A minibinder for a PemK/MazF family toxin

The starting design is a 94-residue minibinder that rests its second, third and fourth helices against a type II toxin-antitoxin system PemK/MazF family toxin from Paenibacillaceae. Every structure and binding outcome described here comes from computation rather than experiment.

Target sequence: MSSNDSTRKAEAAKRKLEAQRRDAKHGEFFFAKYAAIGQPERQAPVFVVVDSDRLDVVVCSCTTSPGRGGFDITVTLKKPTTIRTNKLYTISRDQLLFKIPQTATPDEYAAIMSKLKEAIHVV

Starting design: SALRRFFRFLFRALTPEEQRRLRDFLPIARQHYESTGDKDALREFIMVFILGNLEAWSRAMAAYARANGLDPEKNGDPLYPRAADSIKEVVLSN

The predicted pose of the binder on its target:
Amino acid sequence: MSSNDSTRKAEAAKRKLEAQRRDAKHGEFFFAKYAAIGQPERQAPVFVVVDSDRLDVVVCSCTTSPGRGGFDITVTLKKPTTIRTNKLYTISRDQLLFKIPQTATPDEYAAIMSKLKEAIHVV
Amino acid sequence: SALRRFFRFLFRALTPEEQRRLRDFLPIARQHYESTGDKDALREFIMVFILGNLEAWSRAMAAYARANGLDPEKNGDPLYPRAADSIKEVVLSN
């Protein structure tokens, strides 16, 4: 392996992660760090809702725990992941740690959006 | 294993703050693997961590090279993939 090959590969991977954060779009899942009001910082999956700002996104929190309420939608990524459609957070794009490569199926996505519309009173 | 001994050498060459950053990173790297199922993607993610802490890892690898009779200037770059592999082994062992 050449002396610059490892550095070049690491720099390419870094640019890829930075691009994931910069280009995060509605409907994508990320592993992110954030803190709910009055709680310590946690690291967990999030679902991107608003992607219209260059510095921030609005996300729904996710958990691997079973859904508990009427606004919880469970999807199958690598493992069951519950989106809490009524738990919305504005976070910096820099708080997106890495993109989760799986996406919701069309039926799962429709369920998420139906509950999100209900949660925010979209008529 | 040789990879575990290499990890231990590099870890000892890090400052306490650098060691803490590595300890904080390991569970994040584990979650990356659990989310992707992809060991090559995990290795890539670890390489980004190393790049983000390059002064620390360059110093540690230079120390390793000198301890083994190698010129750090000529032999340092082959050690970065091995450093990433050693971290990956720790992540995957837990």

Binder helix 2 lies across the target's strands and loops. Its Ile28 meets target Gln43 and Leu97, Gln31 meets target Phe31, and His32 and Ser35 meet target Phe98, while Glu34 forms a salt bridge with target Lys79. Helix 3 sets Phe45, Met47, Val48 and Leu51 along the target's N-terminal helix, and Asp77 in helix 4 touches target Ser3. Each trial alters the baseline, the best design so far, and is compared with it.

Trial 1, F45W, reduces predicted affinity. Binder Phe45 spans target Leu17 and Phe98, whereas the tryptophan variant cannot be placed reliably on the target. The larger ring may not fit between them.

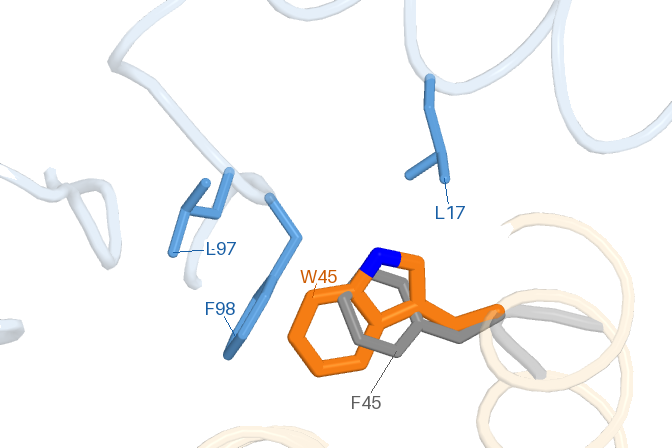
F45W with target Leu17, Leu97 and Phe98, showing the old side chain in gray, the new one in orange and target residues in blue. In every panel, a dashed line is a polar contact in that particular model; the text counts only contacts that most of the models share.

Trial 2, E34Y, seems to hurt modelled binding. Tyrosine lacks the charge that pairs binder Glu34 with target Lys79, and no dependable complex emerges, suggesting that this salt bridge helps position helix 2.

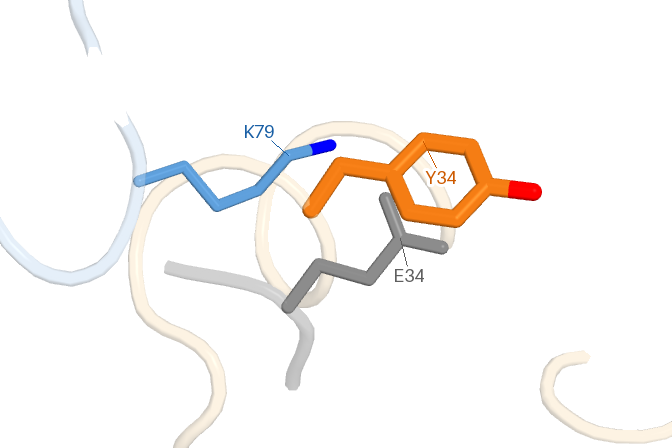
E34Y with target Lys79.

In trial 3, L51R, association is predicted to be disfavored relative to the baseline. Binder Leu51 lies against target Ala10, Glu11 and Lys14. Arginine's placement is uncertain, but it probably trades a snug nonpolar contact for a positive charge near that lysine.

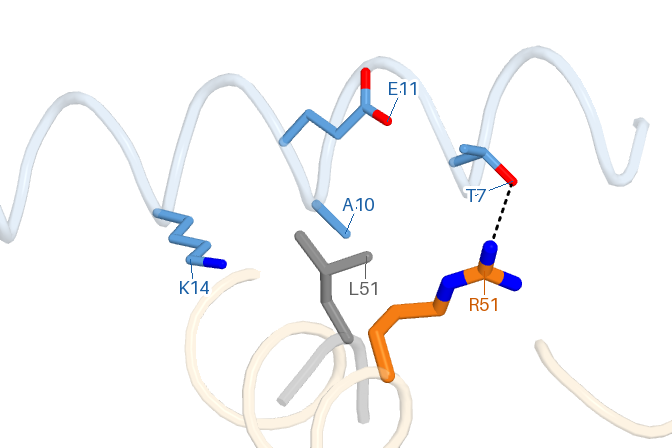
L51R with target Thr7, Ala10, Glu11 and Lys14.

If the binder acquires G76F, as in trial 4, the complex is expected to be far more stable. Binder Gly76 has no lasting target contact, and phenylalanine only grazes target Ser3 and Thr7. Next door, however, binder Asp77 gains hydrogen bonds to the backbone and side chain of target Ser6, while binder Met47 leaves target Ala10. The ring may act indirectly, steadying helix 4 where glycine allows movement. This variant becomes the baseline.

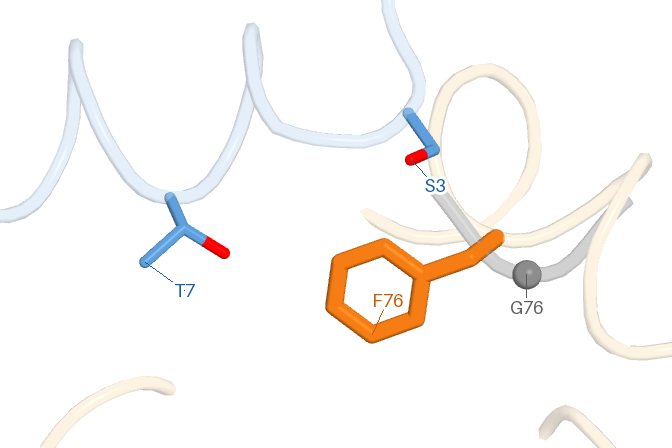
G76F with target Ser3 and Thr7.

Trial 5, D77H, is predicted to be strongly affinity-reducing. Binder Asp77 rests on target Ser3 and hydrogen-bonds with target Asp5 and Ser6, largely through their backbone. Histidine merely brushes target Ser2 and Ser3. A helix's first turn exposes backbone NH groups, which a small carboxylate probably satisfies much better than histidine can.

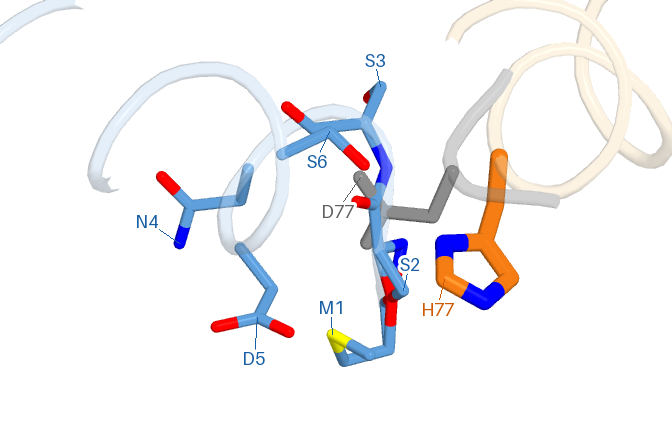
D77H with target Met1 through Ser6.

Predicted affinity after trial 6, M47R+L70R, is greatly reduced. Binder Met47 now sits against target Ser6, while Leu70, in a binder loop, has no regular target partner. The variant has no trustworthy binding position. Arginine at 47 might be repelled by the lysine-rich target helix, but neither substitution is tested alone.

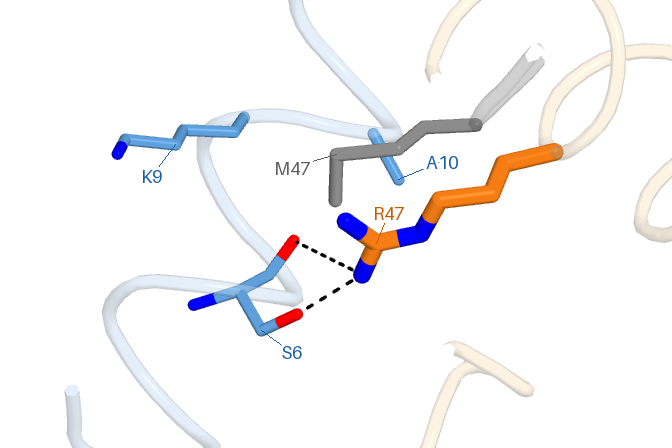
M47R with target Ser6, Lys9 and Ala10.

Trial 7, I28P+L51Q, seems to hurt computed binding badly. It replaces the hydrophobic side chains that meet target Gln43 and Leu97 on one side and the target helix on the other, and the new contacts are unclear. Proline may distort binder helix 2, glutamine may pack less well than leucine, or both.

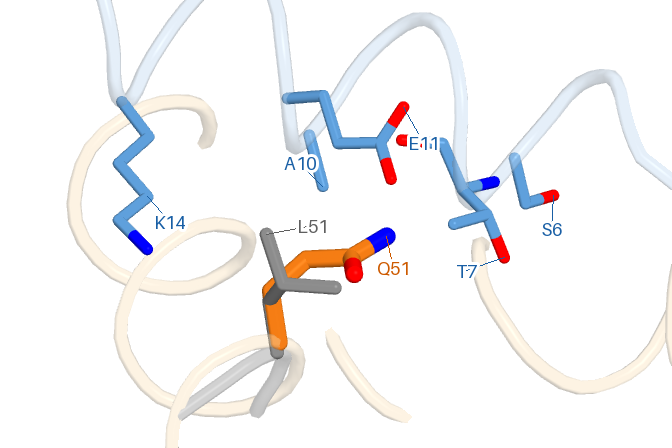
L51Q, overlaid on the baseline's pose, with target Ala10, Glu11 and Lys14.

For the binder carrying V48E, in trial 8, predicted association is heavily disfavored. Binder Val48 nestles among target Ala13, Lys14 and Leu17. Glutamate keeps only the leucine contact and forms a salt bridge with target Arg21. Binder Glu44 and Met47 gain packing along the target helix, but binder Asp77 loses hydrogen bonds to target Ser6. The new salt bridge apparently cannot repay the disturbed fit.

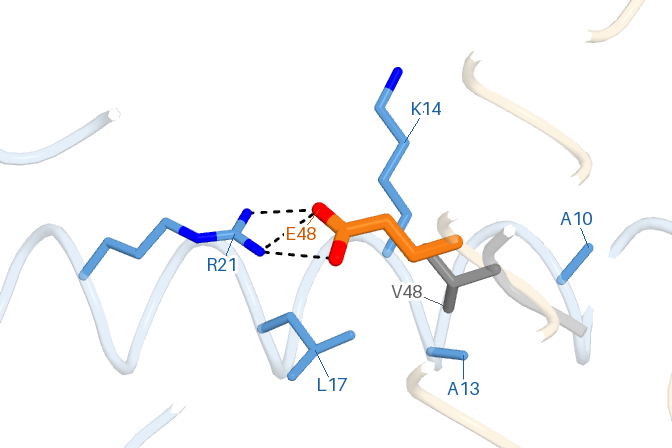
V48E with target Ala13, Lys14, Leu17 and Arg21.

With H32E+L51M, in trial 9, the modelled complex is far less stable. Binder His32 leans on target Phe98 and binder Leu51 on the target helix, but their replacements cannot be located with confidence. Glutamate may suit the aromatic neighbor poorly, and methionine may be too flexible, though the effects cannot be separated.

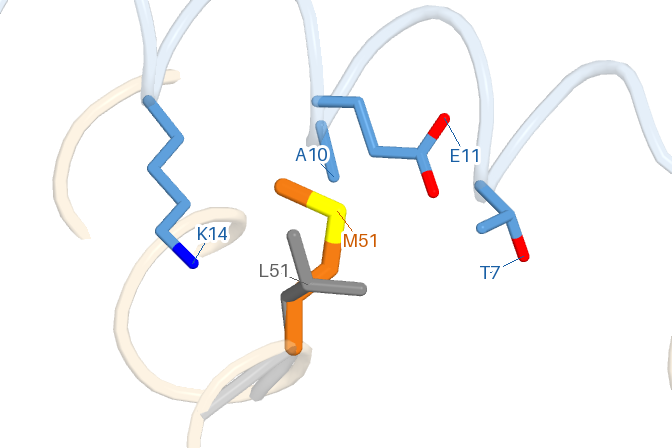
L51M, overlaid on the baseline's pose, with target Thr7, Ala10, Glu11 and Lys14.

Trial 10, F45L+L51K, is computed to be strongly affinity-reducing. No reliable arrangement results. Leucine offers less surface than phenylalanine to target Leu17 and Phe98, and lysine would put a like charge beside target Lys14. Either could account for the loss.

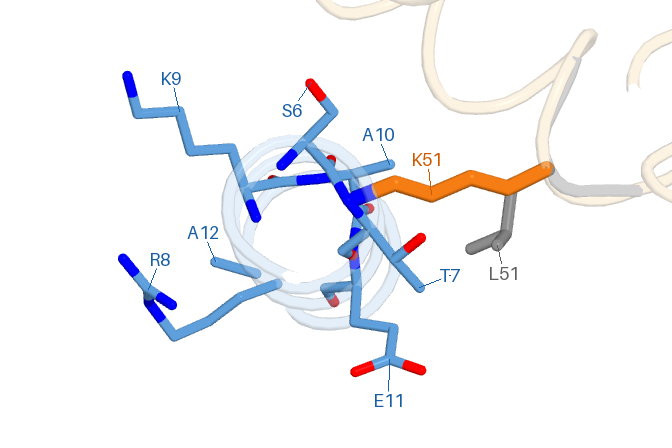
L51K, overlaid on the baseline's pose, with target Ser6 through Ala12.

Trial 11, M47Q+F76N, lowers predicted affinity. Where binder Met47 rests on target Ser6, glutamine only skims that serine and target Ala10, and asparagine gives up the light contacts of binder Phe76. Binder Leu79 now meets target Ser6 and Thr7, but binder Asp77 loses its hydrogen bonds to that serine. Their loss plausibly matters, whichever substitution causes it.

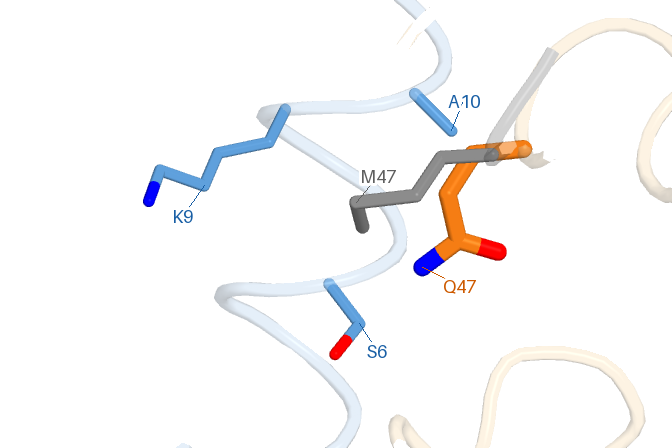
M47Q with target Ser6, Lys9 and Ala10.

Trial 12, Q31K+F76L, appears to hurt modelled binding severely. In the baseline, binder Gln31 covers target Phe31 and binder Phe76 just reaches target Ser3 and Thr7. The variant's position is too uncertain for contacts to explain the drop.

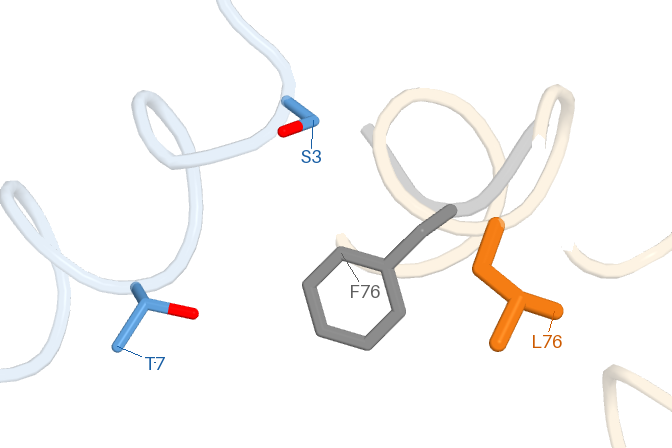
F76L, overlaid on the baseline's pose, with target Ser3 and Thr7.

In trial 13, G52E+P81E, predicted association is favored over the baseline. Binder Gly52 has no consistent partner, whereas Glu52 lies against target Lys14. In helix 4, Pro81 hardly reaches target Ser6, whereas Glu81 hydrogen-bonds to it and forms a salt bridge with target Lys9. Binder Asp77 gives up a hydrogen bond to the same serine's side chain. The glutamates probably complement this positively charged helix and may also steady the binder's own helices, but the credit belongs to the pair. Both are carried forward.

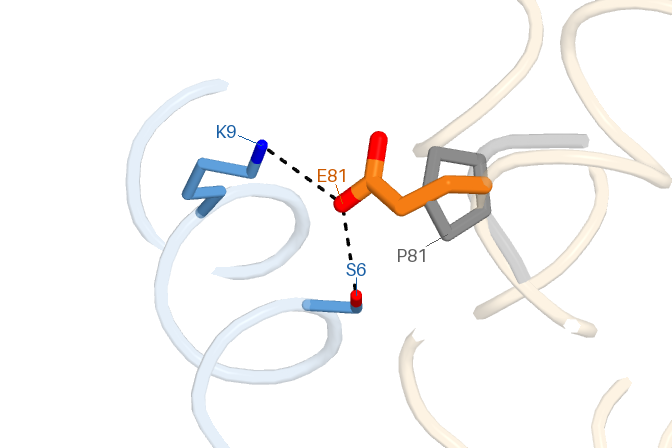
P81E with target Ser6 and Lys9.

If the binder acquires M47L, as in trial 14, the complex is expected to be about as stable as before. Leucine exchanges methionine's contacts with target Ser6 and Lys9 for packing against target Ala10, and binder Asp77 loses its bond to the backbone of target Asp5. The changes seem to balance, and the baseline keeps methionine.

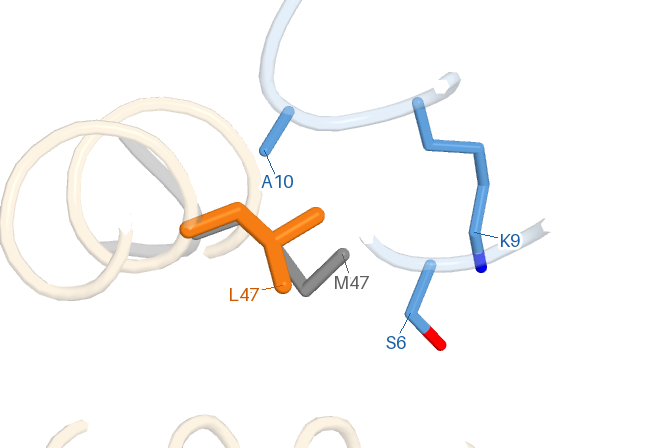
M47L with target Ser6, Lys9 and Ala10.

Trial 15, I28L, is predicted to be roughly affinity-neutral. Like isoleucine, leucine touches target Leu97 and Phe98, though it exchanges target Gln43 for Phe31. This hydrophobic patch appears to accept either shape, and the baseline stays as it is.

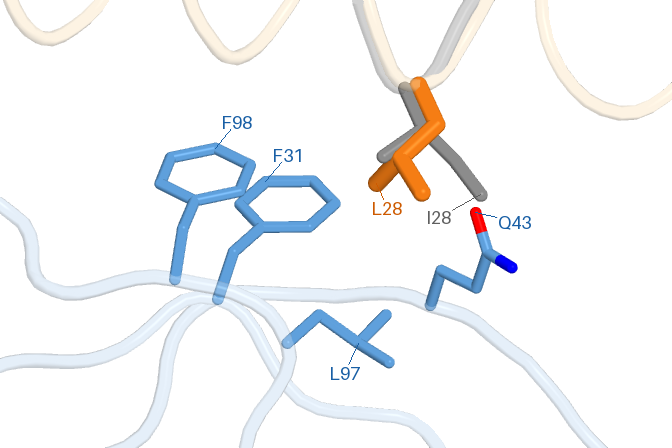
I28L with target Phe31, Gln43, Leu97 and Phe98.

Predicted affinity after trial 16, V48N+E52Y, falls sharply. Binder Val48 contacts target Ala13 and Lys14, and binder Glu52 shares that lysine. The variant settles into no convincing position. Asparagine may be too polar for valine's site, and tyrosine removes a complementary charge, so either may contribute.

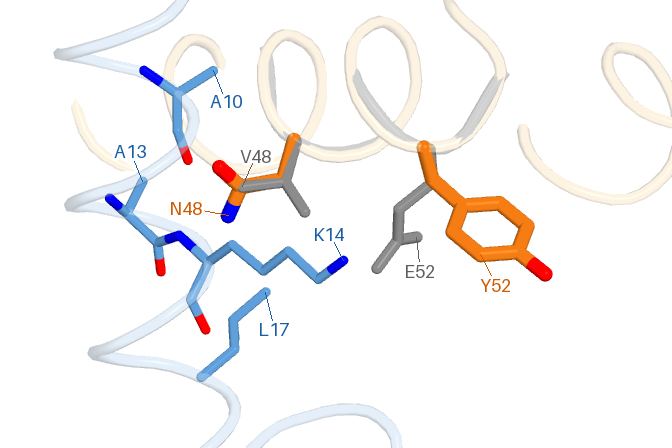
V48N+E52Y, overlaid on the baseline's pose, with target Ala10, Ala13, Lys14 and Leu17.

The best design in the series carries G52E+G76F+P81E. Its interface is modelled with confidence, and it is predicted to bind far better than the start.

Final design: SALRRFFRFLFRALTPEEQRRLRDFLPIARQHYESTGDKDALREFIMVFILENLEAWSRAMAAYARANGLDPEKNFDPLYERAADSIKEVVLSN

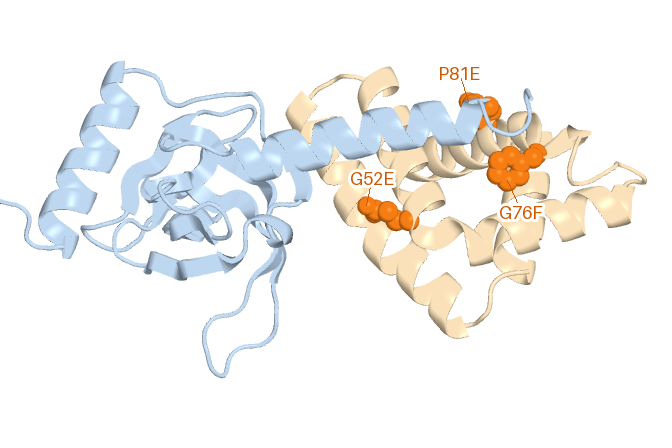
The final complex, with the target in pale blue, the binder in pale orange and side chains that differ from the start as orange spheres.

Along the target's N-terminal helix, the predictions favor a nonpolar binder face of Phe45, Val48 and Leu51, with methionine or leucine at 47, bordered by glutamates at 52 and 81 that meet target lysines. At the start of that helix, they favor binder Asp77 for its hydrogen bonds to the target backbone, with phenylalanine beside it at 76. Over the strands and loops, they favor isoleucine or leucine at binder position 28 and Glu34 opposite target Lys79. Binder Gln31 and His32 cover target phenylalanines, although their individual importance is untested.

The predictions argue against tryptophan at binder position 45, glutamate at 48, arginine at 51, and trading the carboxylates at 34 and 77 for rings. On this target, charge appears to help when it borders the nonpolar contacts and to hurt when it replaces them.